The starting design is a 117-residue nanobody, modelled with its CDR2 loop lying along a strand of the target, a bacterial RelE/ParE family toxin from a type II toxin-antitoxin system. All structures and binding effects here are computed rather than measured, and may be mistaken.

Target: MRYDVILRAKARDEAVEAARYIAEHASLEAALRWYEGFEDTVGALSTMPARFSLARENGAVAGCELRQVIFKSHRVIFTICARQVHILHIRHVARAVLEGGDLEL

Starting design: QVQLVESGGGLVQSGDSLRLSCTASGRTLDIDKMGWYRQAPGKRRELVADIRKNGIRIYADSVKGRFTISRDNTKDTVYLQMNSLKPEDTAVYYCNAFDREEGQDYWGKGTQVTVSS

Predicted structure:
Amino acid sequence: MRYDVILRAKARDEAVEAARYIAEHASLEAALRWYEGFEDTVGALSTMPARFSLARENGAVAGCELRQVIFKSHRVIFTICARQVHILHIRHVARAVLEGGDLEL
Amino acid sequence: QVQLVESGGGLVQSGDSLRLSCTASGRTLDIDKMGWYRQAPGKRRELVADIRKNGIRIYADSVKGRFTISRDNTKDTVYLQMNSLKPEDTAVYYCNAFDREEGQDYWGKGTQVTVSS
Repeated sequence: MRYDVILRAKARDEAVEAARYIAEHASLEAALRWYEGFEDTVGALSTMPARFSLARENGAVAGCELRQVIFKSHRVIFTICARQVHILHIRHVARAVLEGGDLEL
Repeated sequence: QVQLVESGGGLVQSGDSLRLSCTASGRTLDIDKMGWYRQAPGKRRELVADIRKNGIRIYADSVKGRFTISRDNTKDTVYLQMNSLKPEDTAVYYCNAFDREEGQDYWGKGTQVTVSS
């Protein structure tokens, strides 16, 4: 079964910000490679997305199961709804756990 | 060089649907994403939706749940199904394609969508 993968606006902004940080602190080439790898990771969620662990934020919003996949030093937080995978947030692994009011569903 | 041709715009009433299409031609092998932007008078051009080669879709919050983007890769064609149209959706809609290898955006001429109340 294949799922449609939707990158929510907040998650896209967070991925761009992560790439911008890498460009500033390493190189443009490293940032482009990181972003390409990020998109590959997200695109692969079109198949068997439930194979990934529950996110630490799981339970912050009632009725919403949050999962994560790790890409490099970042957590890609997503939910599965019907036949869609919604990418909700991209967070550096060192950042604090999101609370329900901070989640964009 | 890439050329983009839009179709499907028009005048409709609030609550109606429209389907826009955009076909890319020319040197299309390296197009990484295609999508739609819109610009209302006096406003900035804003992203409506795009779809990437790997199938990732992005929607603006204002159209989420009402608009659906899809792609026919065999024809280099992208579609925007616009349901439950509102007067606020009135704008010129522009097709966009991004060539990753050249870092180049390409734009269509735009098609007018007008939604009356």

Numbering is sequential along each chain, with no antibody scheme, and residues belong to the binder unless marked as the target's. R57 pairs its backbone with the target strand, flanked by I56, I58 and Y59, while R52 and N54 reach target E39 on a helix. Framework K64 sits near the like-charged target R8. Each candidate is built on and compared with the template, the best design so far.

## Candidate 1: R52F and G55S

Q: R52 forms a salt bridge with target E39, and G55 grazes target V5. In which direction do R52F and G55S together shift affinity?

A: Downward; predicted affinity drops sharply, and the template stays. No reliable binding pose emerges. Added bulk at either position could be responsible, but the pair cannot be separated.

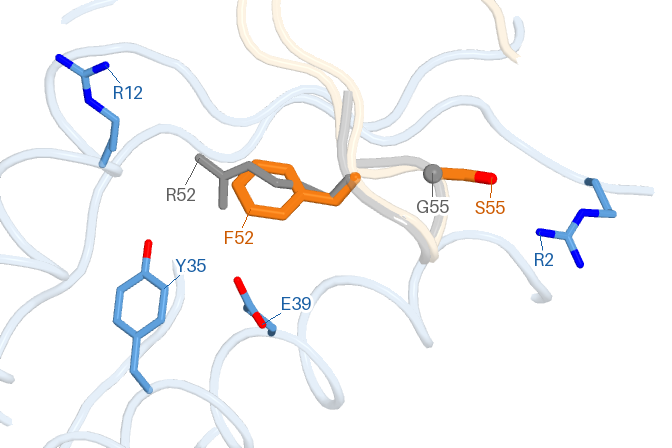
R52F and G55S near target R2, R12, Y35 and E39, with old side chains gray, new ones orange and target residues blue. The close-ups each come from a single predicted structure, whose polar contacts are dashed; some don't hold up in repeat predictions, and the text doesn't count them.

## Candidate 2: R52Y

Q: True or false: R52Y alone, removing the salt bridge with target E39, would cost the binder some binding.

A: True; a large loss is predicted, so R52 stays. The variant cannot be placed with confidence. A rigid ring may fit poorly where flexible arginine can bend.

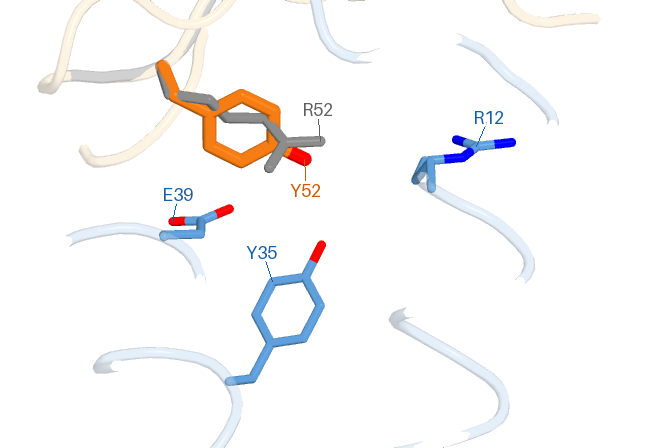
R52Y overlaid on the template's pose, with target R12, Y35 and E39.

## Candidate 3: R57Y

Q: R57 rests against target D4, forms a salt bridge with it, and makes backbone hydrogen bonds with target V5 and L7. How does the R57Y variant bind compared with the template?

A: It is predicted to bind more weakly and is set aside. Its pose is uncertain. Tyrosine lacks both the charge and the flexibility that probably suit this spot.

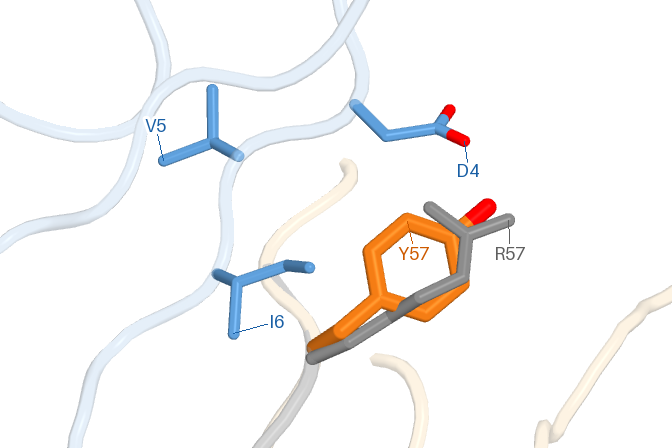
R57Y beside target D4, V5 and I6.

## Candidate 4: E101R

Q: E101, in CDR3, has no stable contact with the target. Which way does E101R move affinity?

A: Neither way; affinity is likely about unchanged, and E101 stays. Arginine finds no lasting partner either, so the charge reversal seems to have nothing to act on.

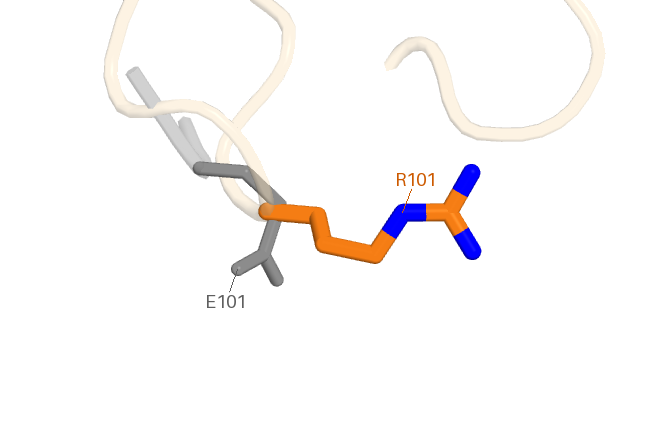
E101R, with no target residue close enough to draw.

## Candidate 5: R57S

Q: True or false: R57S, at the residue that pairs with the target strand and bridges to target D4, would weaken binding.

A: True; predicted binding falls steeply, and the template stands. No dependable pose is found. Serine is probably too short to cover the strand or reach target D4.

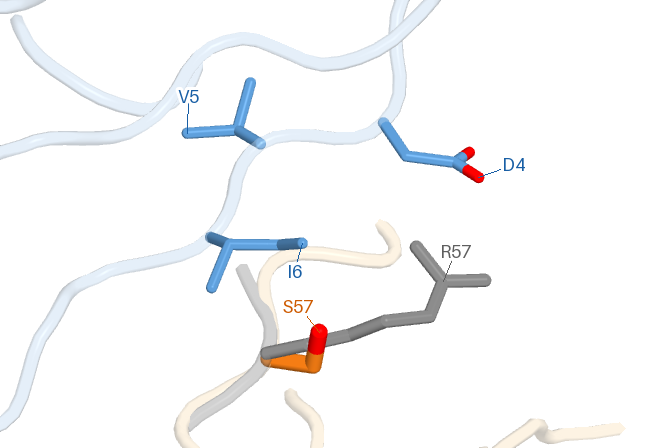
R57S overlaid on the template's pose, with target D4, V5 and I6.

## Candidate 6: R52S

Q: R52S replaces the arginine paired with target E39. How does this variant compare with the template?

A: It is predicted to bind more tightly and becomes the template. S52 makes no persistent target contact, while N54 moves its hydrogen bond from the backbone of target E39 to target D40. Given the aromatic results, room at 52 seems more valuable than the salt bridge.

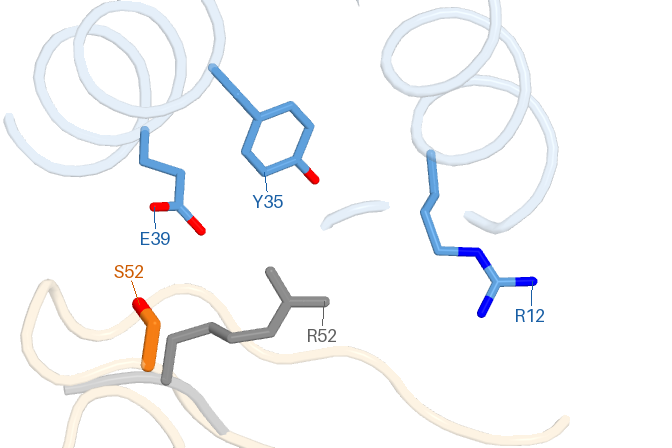
R52S near target R12, Y35 and E39.

## Candidate 7: R57L and I58L

Q: R57 now touches target I6 as well as bridging to target D4, and I58 lies against target L7 and R12. Predict how R57L with I58L shifts affinity.

A: Upward; affinity likely rises, and both are carried forward. L57 loses the salt bridge but keeps the packing and backbone bonds, and L58 touches only target R12. R100 trades a salt bridge with target E36 for contact with target L32, and D32 no longer sits near the like-charged target E39. The binder may be settling differently, though neither substitution alone can be credited.

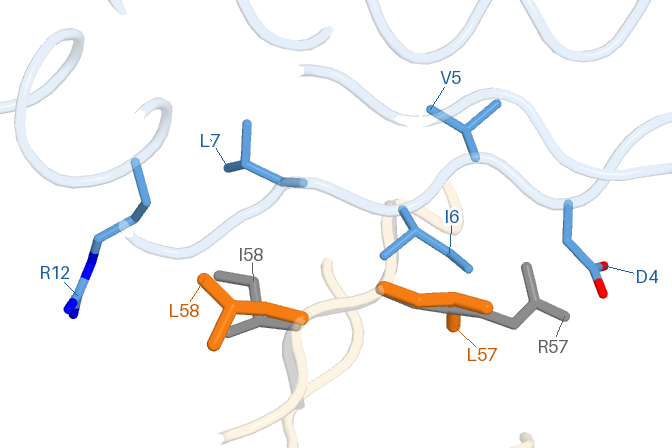
R57L and I58L with target D4, V5, I6, L7 and R12.

## Candidate 8: E101R

Q: In this template, E101 leans on target L32. True or false: E101R would cost some binding.

A: False; it is predicted to gain binding and joins the template. R101 keeps that contact and adds salt bridges with target E29 and E36. The substitution that was neutral earlier probably helps because CDR3 now lies within reach of these acidic residues.

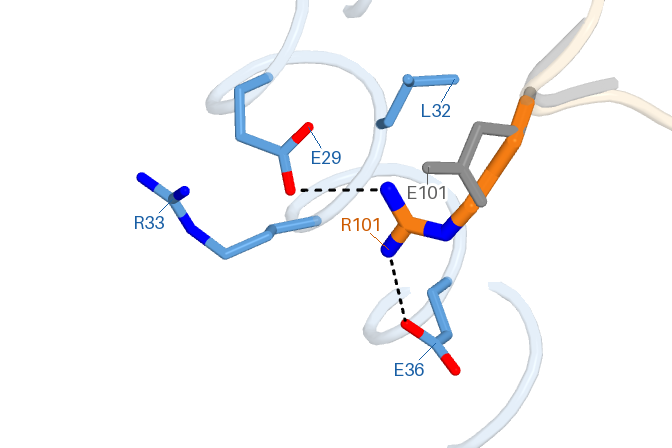
E101R with target E29, L32, R33 and E36.

## Candidate 9: N54I and L58I

Q: N54 touches target E39 and hydrogen-bonds to target D40, while L58 rests on target R12. How does the variant with N54I and L58I compare?

A: It is expected to bind much more weakly, and neither is kept. I54 still touches target E39 but loses the hydrogen bond, and I58 regains target L7. R100 leaves target L32 and Y35 for target E36, and R101 also leaves target L32. The missing bond or the CDR3 shift could explain the loss, and either substitution could be the cause.

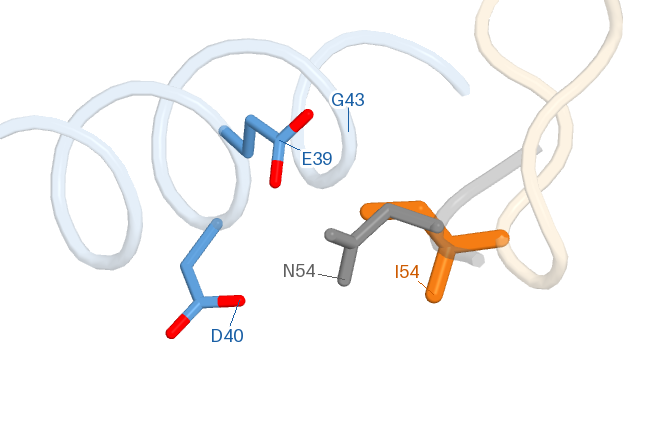
N54I beside target E39, D40 and G43.

## Candidate 10: R100W

Q: R100 lies against target L32 and Y35 and forms a salt bridge with target E39. Which way does R100W shift affinity?

A: Downward; the predicted drop is large, so R100 stays. Tryptophan keeps both packing partners and adds target A19, but loses the salt bridge. K33 also comes near the like-charged target R12. Extra nonpolar contact apparently cannot replace the charge pair.

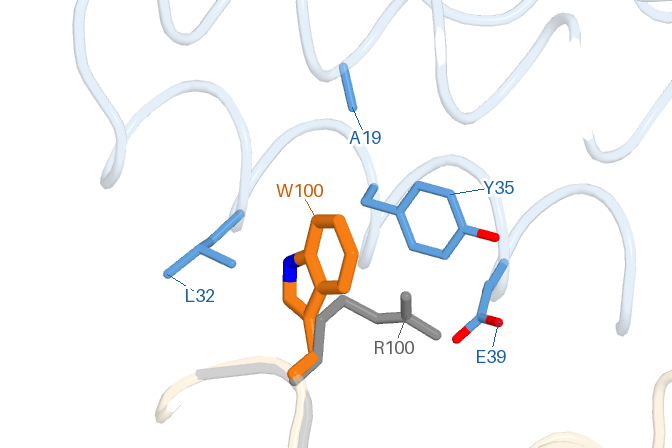
R100W with target A19, L32, Y35 and E39.

## Candidate 11: L57N

Q: L57 covers target D4 and I6 while its backbone pairs with the strand. True or false: L57N would lose binding.

A: True; much binding is lost in the prediction, and L57 stays. N57 keeps the pairing and target I6 and adds a hydrogen bond to the backbone of target V5, but no longer covers target D4. N54 also slips off target E39, and R101 off target L32. A short polar side chain may seat the binder less well.

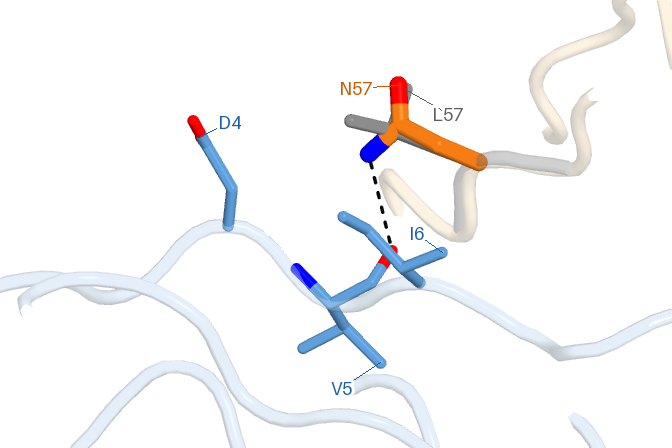
L57N beside target D4, V5 and I6.

## Candidate 12: L57I

Q: L57I swaps the leucine on target D4 and I6 for its isomer. How does the variant bind relative to the template?

A: Far more weakly, by prediction, so it is dropped. The backbone pairing and target I6 contact survive, but target D4 is released, and N54 and R101 lose the same contacts as with asparagine. Isoleucine branches closer to the backbone, so shape seems to matter beyond hydrophobicity.

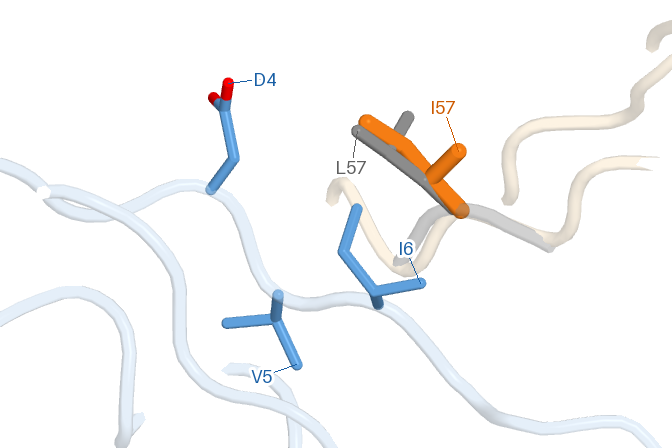
L57I beside target D4, V5 and I6.

## Candidate 13: R100H

Q: Predict the effect on affinity of R100H, at the residue touching target L32, Y35 and E39.

A: Affinity likely falls a long way, and R100 is retained. H100 holds no steady contact, N54 leaves target E39, and R101 leaves target L32. Histidine is shorter and mostly uncharged, so it probably supplies neither arginine's reach nor its salt bridge.

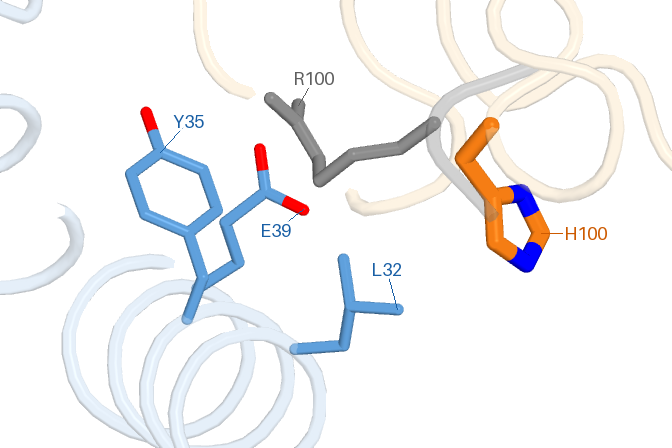
R100H near target L32, Y35 and E39.

## Candidate 14: L57M

Q: True or false: L57M, replacing the leucine that spans target D4 and I6, would cost binding.

A: False; predicted binding is about the same, and the template keeps L57. Methionine holds target D4 and the backbone pairing but gives up target I6, while I56 picks up target V5. A long, flexible chain appears to be an even trade.

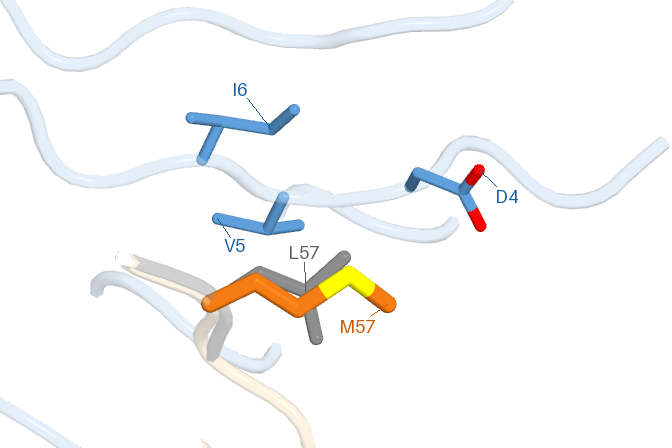
L57M beside target D4, V5 and I6.

## Candidate 15: L57Y

Q: L57Y puts a ring where leucine meets target D4 and I6. How does this variant compare with the template?

A: It is modelled as binding far more weakly and is not kept. Y57 retains all of leucine's contacts, and only R101's contact with target L32 disappears. The contacts do not explain so large a loss, though tyrosine also fared poorly here earlier.

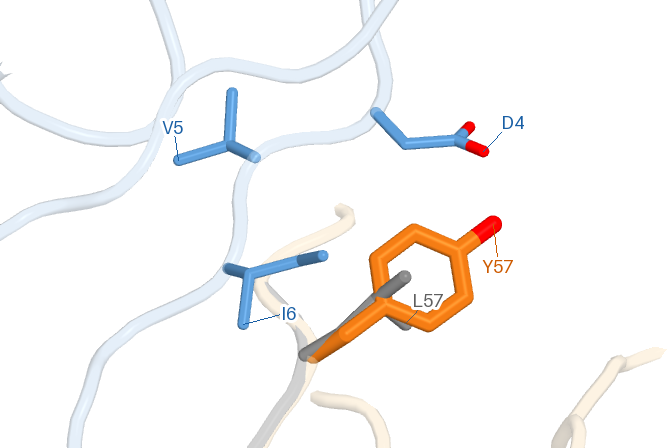
L57Y beside target D4, V5 and I6.

## Candidate 16: I56D

Q: I56 nestles among target L7, E39, V42 and G43. In which direction does I56D move affinity?

A: Downward; a steep fall is predicted, and I56 stays. No credible pose remains. Aspartate would bring a negative charge into a largely nonpolar pocket beside target E39, which is probably costly on both counts.

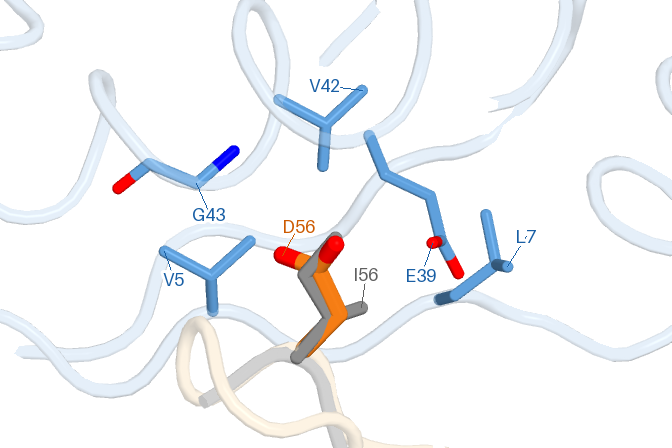
I56D overlaid on the template's pose, with target V5, L7, E39, V42 and G43.

## Candidate 17: L57K

Q: True or false: L57K, replacing leucine's nonpolar contact with target D4 and I6, would weaken binding.

A: False; binding is predicted to improve, and K57 enters the template. Lysine restores the salt bridge with target D4 while keeping target I6 and the backbone pairing. I56 gains target V5, and D50 forms a salt bridge with target R12, although K33 also approaches that arginine. Lysine probably succeeds by combining a flexible hydrocarbon chain with a positive tip.

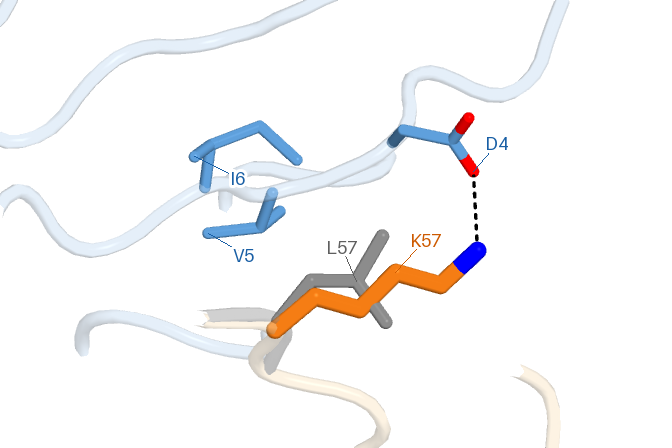
L57K beside target D4, V5 and I6.

## Candidate 18: I56R and K57F

Q: I56 sits among target V5, L7, E39, V42 and G43, and K57 bridges to target D4 and touches target I6. How does the variant with I56R and K57F compare?

A: It is predicted to bind much more weakly, so the template stands. Its placement is unreliable. Arginine may overfill the pocket, and phenylalanine cannot form the salt bridge, but their separate effects are unknown.

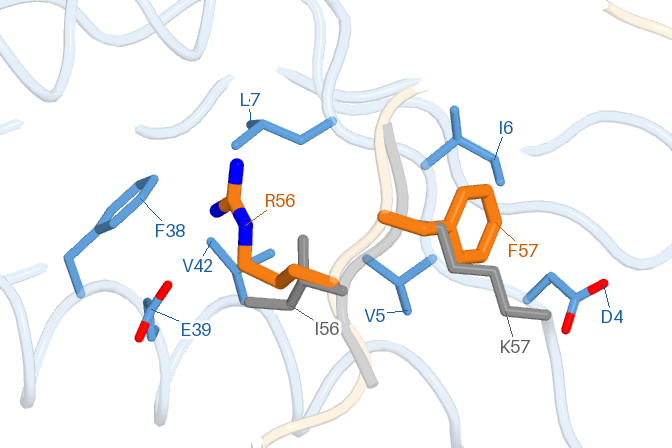
I56R and K57F overlaid on the template's pose, with target D4, V5, I6, L7, F38, E39 and V42.

## The resulting design

The best design is candidate 17, carrying R52S, R57K, I58L and E101R. It has a confidently modelled interface and is predicted to bind far better than the starting design.

Final design: QVQLVESGGGLVQSGDSLRLSCTASGRTLDIDKMGWYRQAPGKRRELVADISKNGIKLYADSVKGRFTISRDNTKDTVYLQMNSLKPEDTAVYYCNAFDRREGQDYWGKGTQVTVSS

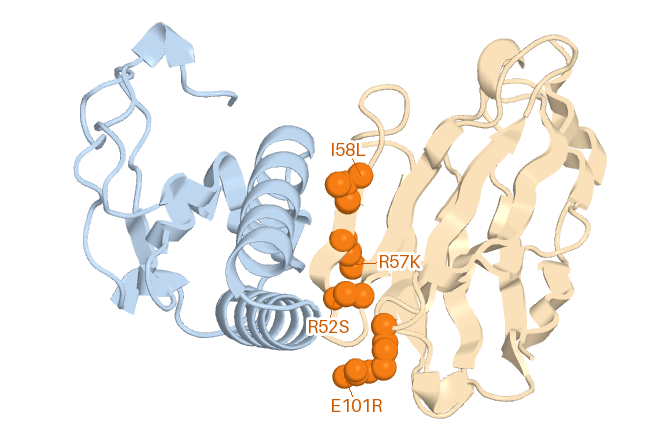
The whole final complex, with the target pale blue, the binder pale orange and side chains that differ from the start as orange spheres.

## What this target wants

The predictions favor a CDR2 that pairs its backbone with target V5 and L7, with nonpolar I56 filling the space between strand and helix. At 57 they favor a flexible side chain that reaches target D4, with lysine ahead of leucine and methionine. Position 52 does best small. N54 on target D40, L58 and D50 on target R12, and Y59 on target I6 complete this patch, though their individual worth is untested.

In CDR3, the predictions favor arginine at 100 and 101, lying against target L32 and pairing with target E39 and E29 respectively. The benefit at 101 appears only once the loop is within reach.

They disfavor rings at 52, 57 and 100, short polar residues or isoleucine at 57, and charge at 56, where aspartate is the one isolated test.